# Reading a nanobody interface on a peroxiredoxin family protein

## The surface under the binder

The target is a peroxiredoxin family protein, and the sequence shown may be one domain of it. The binder is a nanobody, a single antibody domain that touches its target mostly through loops called CDRs. Structures and outcomes alike are computed, not measured: a model's judgement of the interface, rather than a laboratory experiment, settles each result.

The patch that the starting nanobody covers is mixed. Target residues Met28 and Ile85 offer greasy side chains, Ser24 and Gln81 are polar, and Asp30 and Asp71 carry negative charge. In the starting model, the binder's Phe47, Val50 and Tyr98 rest against Ile85. Phe52, Tyr98, Leu100 and Phe104 meet Met28. Arg56 pairs with Asp30, and Lys105 with Asp71.

Residues are numbered sequentially along each chain as shown, not by an antibody scheme.

Target sequence: MTGYAIVLASEELERVQAVSMIASVASMSDTPVELFVTMNGLNAFEREAVENMDFEGGRVARAMMEAEDVDVPLFTEQLEQARQIGPLNVYGCELAMDLLGTEMDDYVEGVFDDVLGVSGFLNRAQDKQVIFV

Starting nanobody, the first baseline: QVQLVESGGGLVQAGGSLRLSCAASGSTFSSLPMGWYRQAPGKQRDFLAVIFTGGRTRYADSVKGRFTISRDNAKNTAYLQMNSLKVEDTAVYYCAAYDLSPGFKTYWGQGTQVTVSS

Co-folded model of the target and the binder:
């Protein structure tokens, strides 16, 4: 086991944020991470959703968006920084983007390395612990 | 809270060397990965180097082979040794510390100016 391969298929802010925290802490501890954002997980990364803080989510997501005295960096900031520094790669799912009719320019800048299909992700996930969220 | 103070900047001729220092206080230094960045006027802040708590390092391609990041945990200090300096290296250099405890937070120093003259 030489790291983590994470499939993020959920759009709820608390799930996306939890994945971001795990990916950031692992990669900033010099542990390789491959993050594959697919299906509804892509919706949280849309430029307008992030700009407007327009996220799905439950009680924790609401608390994060309403917090005044908790210094919690948003997942986009965490992933952008961790991707530059540590061994973290972030991919969007080609098929899911085709289904949604989106292109890379529809998503926040600085977070995604590239677009991959499932077979490309599975090649990168070999010998890694797989987390599905 | 982490406070970072850079020093060692100044004017140097192309081909020369400088060593930057980053003194840290307010947290346990040995538990923090440390990084260096630079920002030229009108440009975005560029990542240069990181040293992880285990001592492994990574570098941006633009400085690989010329710059070396290191740390001295006893002195709570990170260093950036810059060799073979070029005019293009002129920028404000920033130290960063990465606190992973509260869900990944970056602390920045105030910066030190490096000017490389031909």
């Amino acid at each position: 086991m030489t790291g983590y391969a994470i499939v993020l298929a959920s759009e709820e802010l608390e799930r996306v944020q939890a994945v971001s925290m795990i990916a950031s802490v692992a990669s900033m501890s010099d542990t390789p991470v491959e993050l594959f954002v697919t299906m509804n997980g892509l919706n949280a990364f849309e430029r307008e959703a992030v700009e407007n803080m327009d996220f799905e989510g439950g009680r924790v997501a609401r608390a994060m968006m309403e917090a005044e005295d908790v210094d919690v960096p948003l997942f986009t900031e965490q992933l952008e920084q961790a991707r530059q520094i540590g061994p973290l790669n972030v991919y969007g799912c080609e098929l899911a983007m085709d289904l949604l009719g989106t292109e890379m320019d529809d998503y926040v800048e600085g977070v995604f390395d590239d677009v991959l299909g499932v077979s490309g992700f599975l090649n990168r996930a070999q010998d890694k612990q797989v987390i599905f969220v | 809270q982490v406070q970072l103070v850079e020093s060692g900047g100044g004017l140097v001729q192309a081909g020369g060397s400088l060593r930057l220092s980053c003194a840290a206080s307010g947290s346990t230094f040995s538990s923090l990965p440390m990084g260096w960045y630079r920002q030229a006027p009108g440009k975005q802040r560029d990542f240069l180097a990181v040293i992880f708590t285990g001592g492994r390092t990574r570098y941006a391609d633009s400085v690989k082979g010329r710059f070396t990041i290191s740390r001295d945990n006893a002195k709570n200090t990170a260093y950036l040794q810059m060799n073979s300096l070029k005019v293009e290296d002129t920028a404000v250099y920033y130290c960063a510390a990465y606190d992973l405890s509260p869900g990944f937070k970056t602390y920045w120093g105030q910066g030190t100016q490096v000017t490389v003259s031909s």

## Where CDR2 and CDR3 meet Met28 and Ile85

What happens if CDR2 takes F52Y and R58D while CDR3 takes K105R? Together, these swaps are expected to reduce affinity sharply, so the baseline stays as it is. Before the change, Phe52 lies against the target's Met28 and Asp30, Arg58 lightly touches Ile85 and Pro87, and Lys105 forms a salt bridge with Asp71. Afterwards the model cannot settle on how the proteins fit together, leaving no new contacts to read. One possible factor is the polar hydroxyl that tyrosine brings to the contact with greasy Met28, but the trial cannot separate the three swaps.

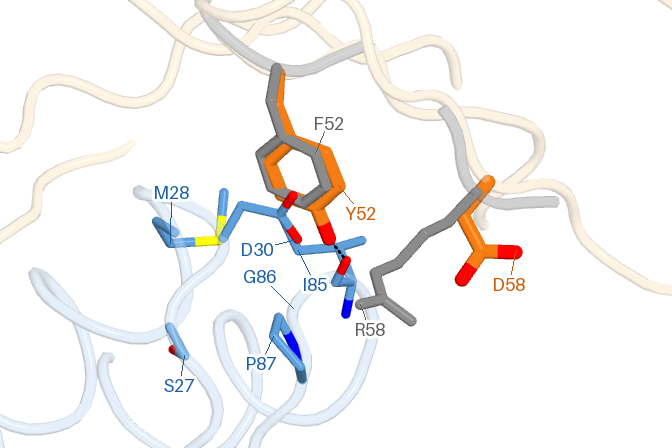
Close-up of F52Y and R58D, with the old side chains gray, the new ones orange and the target's Ser27, Met28, Asp30, Ile85, Gly86 and Pro87 blue. Each close-up shows one of several predicted models, with close polar atoms joined by dashes; only those that persist from model to model count as bonds in the text.

Can smaller changes in greasy character be tolerated, with V50I in CDR2 and Y98L and P102T in CDR3? A large reduction in affinity is expected, and none of the three is kept. Ile50 still rests on the target's Ile85, as Val50 did, and position 102 has no steady contact either way. Leu98 keeps Met28 but loses Ile85, while Phe52 loses Asp30. The binder's Tyr37 gains a hydrogen bond to Gln81. Perhaps leucine, lacking tyrosine's aromatic ring, covers less of the greasy patch.

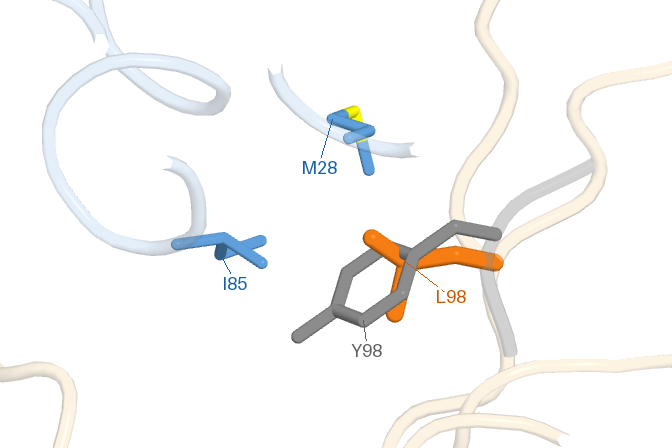
Close-up of Y98L, with the target's Met28 and Ile85.

Now try R56Q in CDR2 with Y98V and F104H in CDR3: does the interface hold? Affinity is expected to fall steeply, and the baseline is unchanged. Arg56 starts out packed against the target's Asp30 and paired with its charge. Tyr98 covers Met28 and Ile85, and Phe104 reaches Ser24, Met28, Gln81 and Ala82. The new version has no reliable predicted arrangement. Glutamine is uncharged, so it cannot replace arginine's salt bridge, which may contribute to the loss.

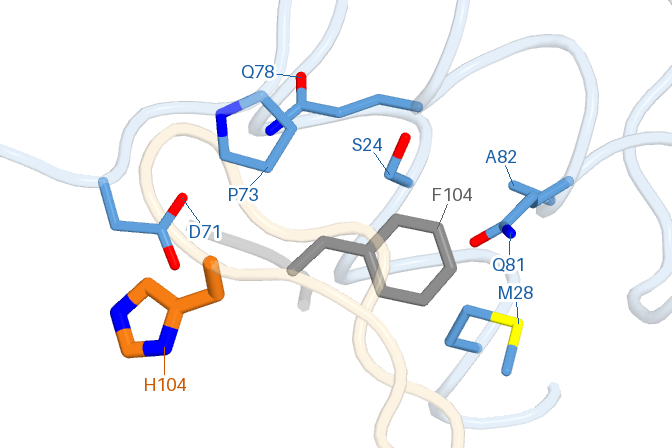
Close-up of F104H, the variant laid onto the earlier design's pose, with the target's Ser24, Met28, Asp71, Pro73, Gln78, Gln81 and Ala82.

What if P33A in CDR1 is joined by V50Y and R58K in CDR2? This set is expected to leave affinity about where it was, and the baseline is retained. Tyr50 keeps Ile85, adds packing on Met28, and its side chain hydrogen-bonds to Met28's backbone. Lys58 now rests on Ile85. Elsewhere, Phe52 gains Ser29, Leu100 gains Val25 and Phe104 gains Pro73. Against that, Ala33 loses proline's light touch on Met28, and Tyr98 leaves Ile85. The contact list looks richer overall, so it does not explain why no improvement is predicted.

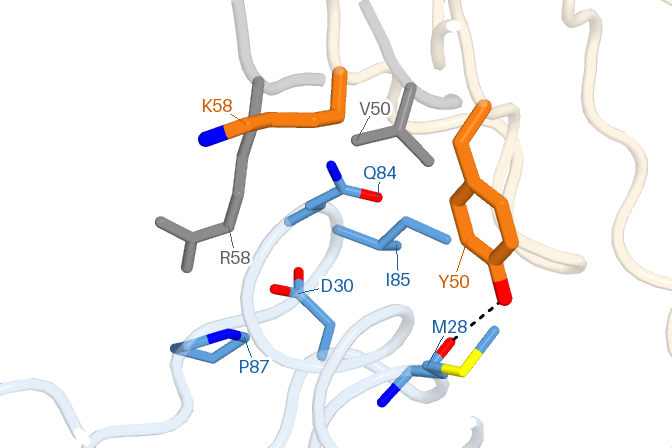
Close-up of R58K and V50Y, with the target's Met28, Asp30, Gln84, Ile85 and Pro87.

## Phe52 and its neighbors

Could a flexible greasy side chain serve at position 52, with F52M combined with Y98H and P102N? The combination is expected to reduce affinity, though less severely than the sharpest losses so far, and it is not adopted. Met52 keeps Met28 but exchanges Asp30 for Ile85. His98 still meets both Met28 and Ile85, and position 102 remains without a steady contact. Pro33 now packs against Met28 and Arg58 against Ile85, while Phe47 gives up Ile85. Contacts are reshuffled more than lost, so they offer no clear reason for the decline.

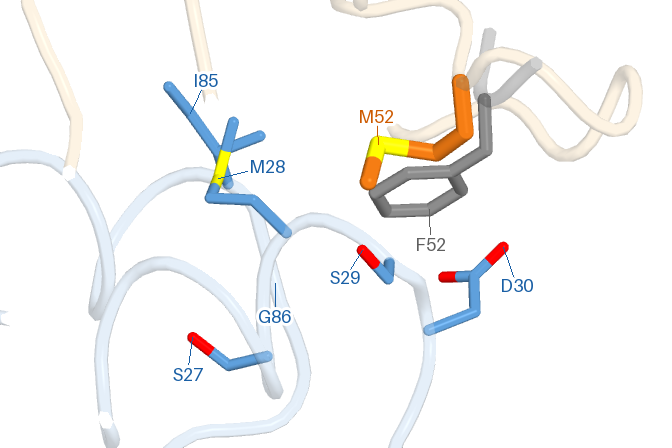
Close-up of F52M, with the target's Ser27, Met28, Ser29, Asp30, Ile85 and Gly86.

How does the design respond to just two CDR2 swaps, F52Q and R58I? Predicted affinity drops heavily, and the baseline stands. Phe52 had been covering Met28 and Asp30, with Arg58 brushing Ile85 and Pro87. With both replaced, the model gives no dependable placement. Glutamine is polar and has no aromatic ring, so it is probably a poor substitute for phenylalanine beside Met28. R58I may matter too.

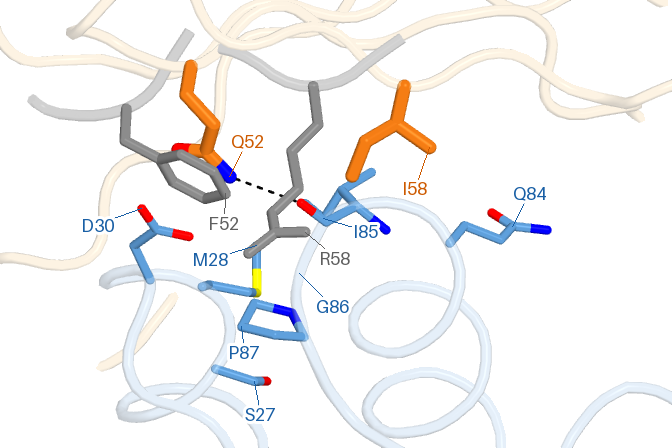
Close-up of F52Q and R58I, with the target's Ser27, Met28, Asp30, Gln84, Ile85, Gly86 and Pro87.

What do P33S in CDR1 and Y98D and F104W in CDR3 do together? They are expected to reduce affinity greatly, so all three are set aside. Pro33 only grazes Met28 in the baseline, whereas Tyr98 and Phe104 both make substantial contacts with the target. The altered binder has no trustworthy docked position. Aspartate puts a negative charge where tyrosine had faced greasy Met28 and Ile85, a likely handicap, though its share of the loss is unknown.

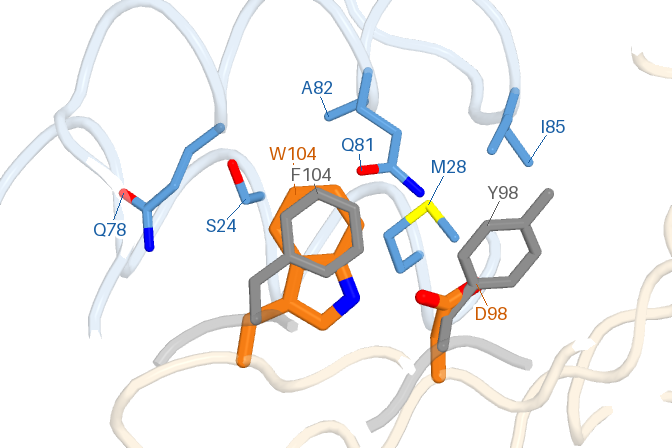
Close-up of F104W and Y98D, with the target's Ser24, Met28, Gln78, Gln81, Ala82 and Ile85.

Does the picture change when F52Y is paired with R58N in CDR2 and L100W in CDR3? Again, a severe loss of affinity is expected, and the baseline carries on. Phe52 and Leu100 both contact Met28 at the start, and Arg58 contributes only a light touch. No confident arrangement survives the swaps. Tryptophan is much bulkier than leucine, so crowding at position 100 is one plausible cause among the three changes.

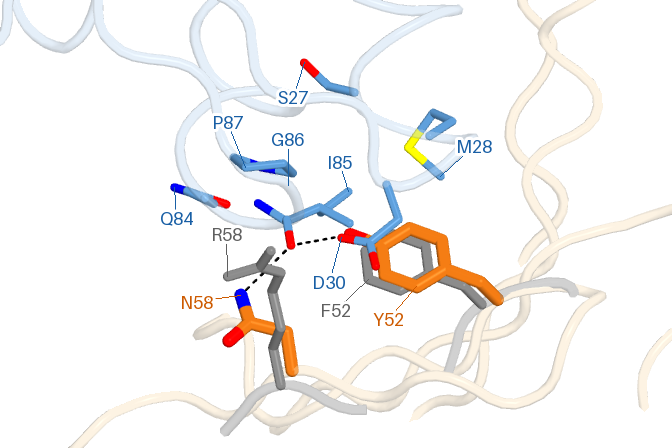
Close-up of F52Y and R58N, with the target's Ser27, Met28, Asp30, Gln84, Ile85, Gly86 and Pro87.

## Leu100 and the CDR3 contact with Met28

What if Leu100 becomes polar through L100Q, alongside R58P in CDR2? The pair is expected to weaken binding substantially and is left out of the baseline. Leu100 originally packs against the target's Met28, and the model finds no settled position once both swaps are present. Glutamine's polar end suits a greasy neighbor less well than leucine does, which may be part of the answer. R58P also removes a positive charge, so the two effects remain entangled.

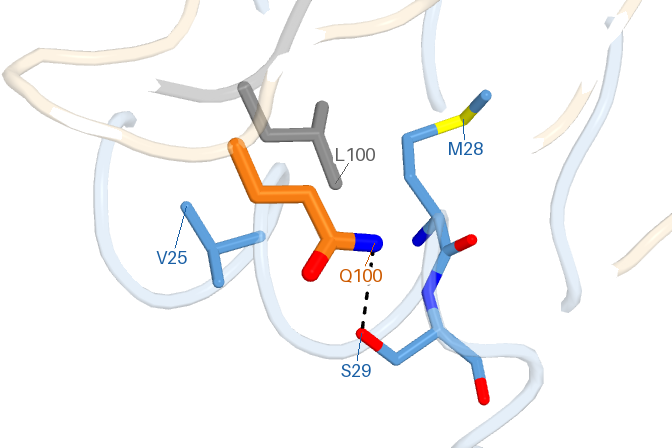
Close-up of L100Q, with the target's Val25, Met28 and Ser29.

Would aromatic rings help, with R56F and L100Y, while R58P is also present? Affinity is expected to fall by a large margin, and the baseline does not move. Arg56's salt bridge with Asp30 and Leu100's packing on Met28 are the main starting contacts at stake. The variant yields no firm binding arrangement. Phenylalanine has no charge with which to answer Asp30, a reasonable partial explanation, but not proof against R56F alone.

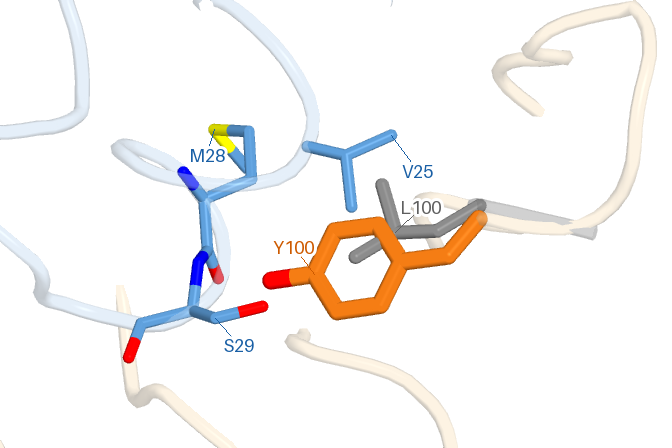
Close-up of L100Y, the variant laid onto the earlier design's pose, with the target's Val25, Met28 and Ser29.

How about two greasy swaps within CDR3, L100F and P102L? They are expected to reduce affinity, by a moderate rather than drastic amount, and neither is carried forward. Phe100 keeps Met28 and even adds Val25, while Leu102, like Pro102 before it, finds no steady partner. The contacts alone would suggest a gain, so they do not account for this result.

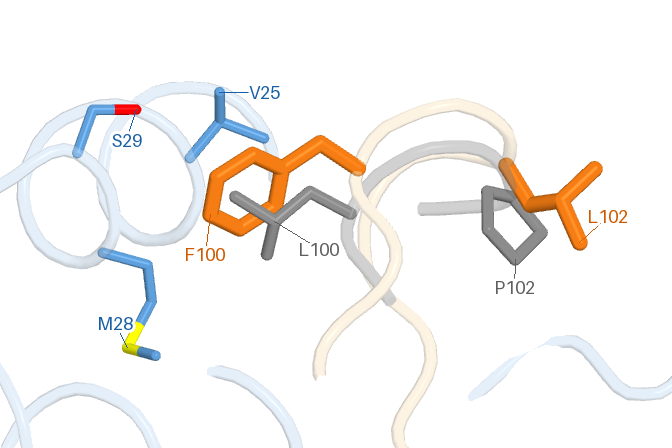
Close-up of L100F and P102L, with the target's Val25, Met28 and Ser29.

Can leucine's close relative isoleucine work at position 100, when L100I comes with Y98L and R56Y? A sharp reduction in affinity is expected, and the baseline persists. Three established contacts are altered at once: Arg56 with Asp30, Tyr98 with Met28 and Ile85, and Leu100 with Met28. The model does not place the result with confidence. Losing arginine's positive charge opposite Asp30 may contribute, but L100I and Y98L cannot be excused.

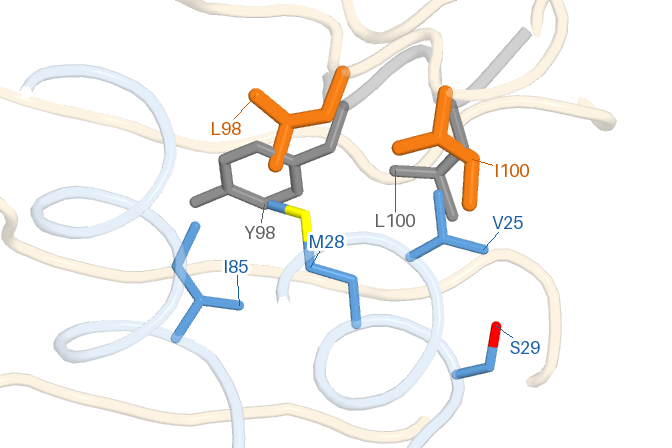
Close-up of L100I and Y98L, with the target's Val25, Met28, Ser29 and Ile85.

## The CDR2 edge and the end of CDR3

Suppose both changes remove a positive charge: R58N in CDR2 and K105F in CDR3. Is that a cost or a benefit? The pair is expected to enhance affinity, and both swaps enter the new baseline. Arg58 barely reached Ile85 and Pro87, but Asn58's side chain hydrogen-bonds to Ile85's backbone. Meanwhile, Phe105 gives up Lys105's salt bridge and only lightly touches Asp71. The new hydrogen bond may outweigh the lost charge pair, though the trial does not test either swap alone.

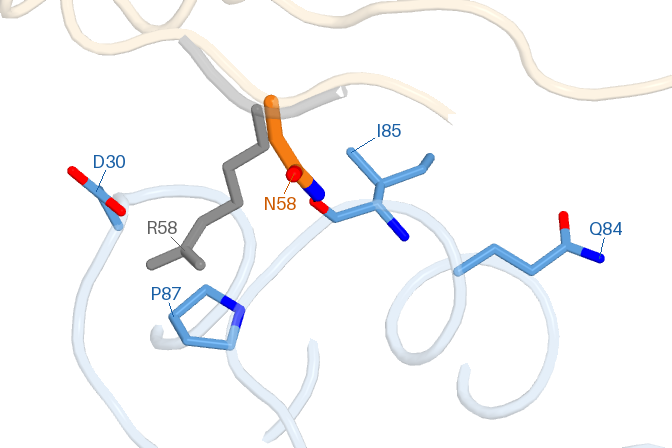
Close-up of R58N, with the target's Asp30, Gln84, Ile85 and Pro87.

With Asn58 and Phe105 in place, what do G103I and F104T do? They are expected to reduce affinity, and the baseline keeps Gly103 and Phe104. Ile103 gains packing on Pro73, where Gly103 had only a faint contact with Val25. Thr104 holds on to Met28 but loses Ser24, Gln81 and Ala82. Threonine is smaller than phenylalanine, so reduced coverage is a likely contributor.

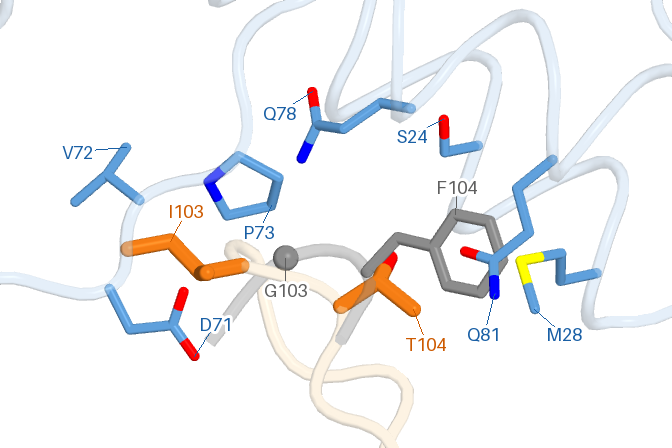
Close-up of F104T and G103I, with the target's Ser24, Met28, Asp71, Val72, Pro73, Gln78 and Gln81.

What if CDR2 takes G54T while CDR3 takes P102L and F104R? This trio is expected to enhance affinity, and all three swaps join the baseline. Thr54 packs against Asp30 and hydrogen-bonds to it, where Gly54 had no steady contact. Arg104 trades Phe104's broad packing for a salt bridge with Asp71 and contact with Pro73. The backbones of Leu102 and Gly103 now hydrogen-bond to Gln78. Phe52 adds Gly86 and Leu100 adds Val25, while Tyr98 loses Ile85. Arginine's positive charge suits Asp71, a probable benefit, but the three swaps share the credit.

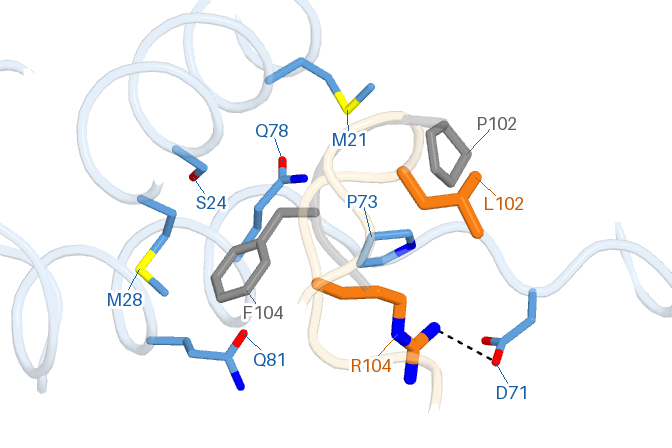
Close-up of F104R and P102L, with the target's Met21, Ser24, Met28, Asp71, Pro73, Gln78 and Gln81.

Finally, what follows from removing one hydroxyl with Y98F and restoring proline with L102P? Affinity is expected to drop sharply, so Tyr98 and Leu102 remain. Phe98 shifts from Met28 to Ile85, and Phe105 gains Ser24. However, the backbone hydrogen bonds from positions 102 and 103 to Gln78 disappear, as do Phe52's contact with Gly86 and Thr54's packing on Asp30. Proline's restricted backbone may disfavor the arrangement that made those bonds, although Y98F could also contribute.

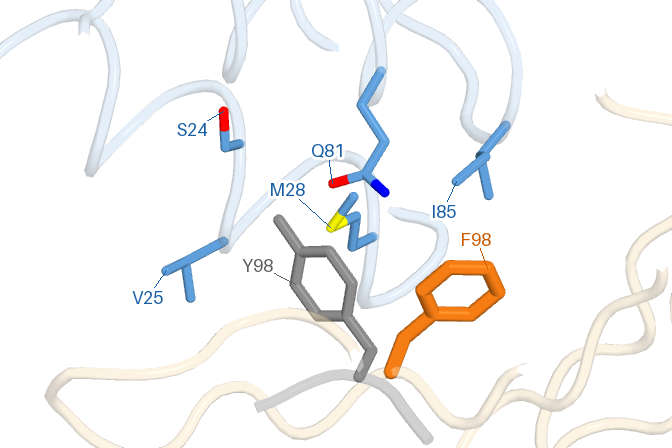
Close-up of Y98F, with the target's Ser24, Val25, Met28, Gln81 and Ile85.

The best design overall is therefore the baseline carrying R58N, K105F, G54T, P102L and F104R. It is expected to enhance affinity greatly over the starting nanobody, and its modelled interface is confident.

Final nanobody: QVQLVESGGGLVQAGGSLRLSCAASGSTFSSLPMGWYRQAPGKQRDFLAVIFTTGRTNYADSVKGRFTISRDNAKNTAYLQMNSLKVEDTAVYYCAAYDLSLGRFTYWGQGTQVTVSS

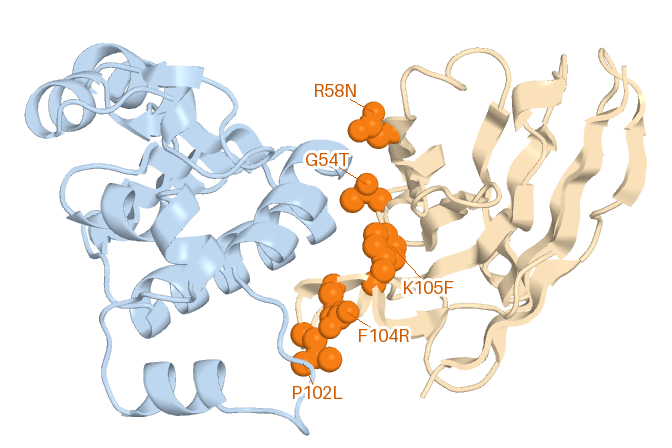
The whole final complex, with the target pale blue, the binder pale orange, and the side chains that differ from the start shown as orange spheres.

## What this target wants from a binder

The predictions favor a greasy center with polar and charged contacts around it. In the final model, binder residues Phe47 and Val50 cover Ile85, Phe52 and Tyr98 cover Met28, and Leu100 meets Val25. Every trial that replaces Phe52, Tyr98 or Leu100 is expected to lose affinity, even with fairly similar side chains. Those swaps always came with others, so the safest reading is to keep these three, not that each is proven essential. Position 50 seems more forgiving: tyrosine there came with no predicted change overall, though isoleucine appeared in a losing set.

For Asp30, the predictions favor a positive charge at position 56 and a small hydrogen-bonding side chain at 54. Every set that removed Arg56 fared badly. At 58, asparagine can reach Ile85's backbone, but it also appeared in a losing set, so it needs good neighbors. Lysine there came with no overall change, while aspartate, isoleucine and proline appeared only in losing sets.

For Asp71, a positive charge at 104 is favored alongside Phe105, which meets Met28 and Gln81 in the final model. Leu102 looks useful in that setting, where the backbone at 102 and 103 bonds to Gln78, but it did not help when paired with L100F.

What should be avoided? The predictions caution against negative charge at 58 or 98, loss of Arg56, and replacement of the greasy core. They also warn against counting contacts alone, since some variants gained contacts without any expected gain in affinity.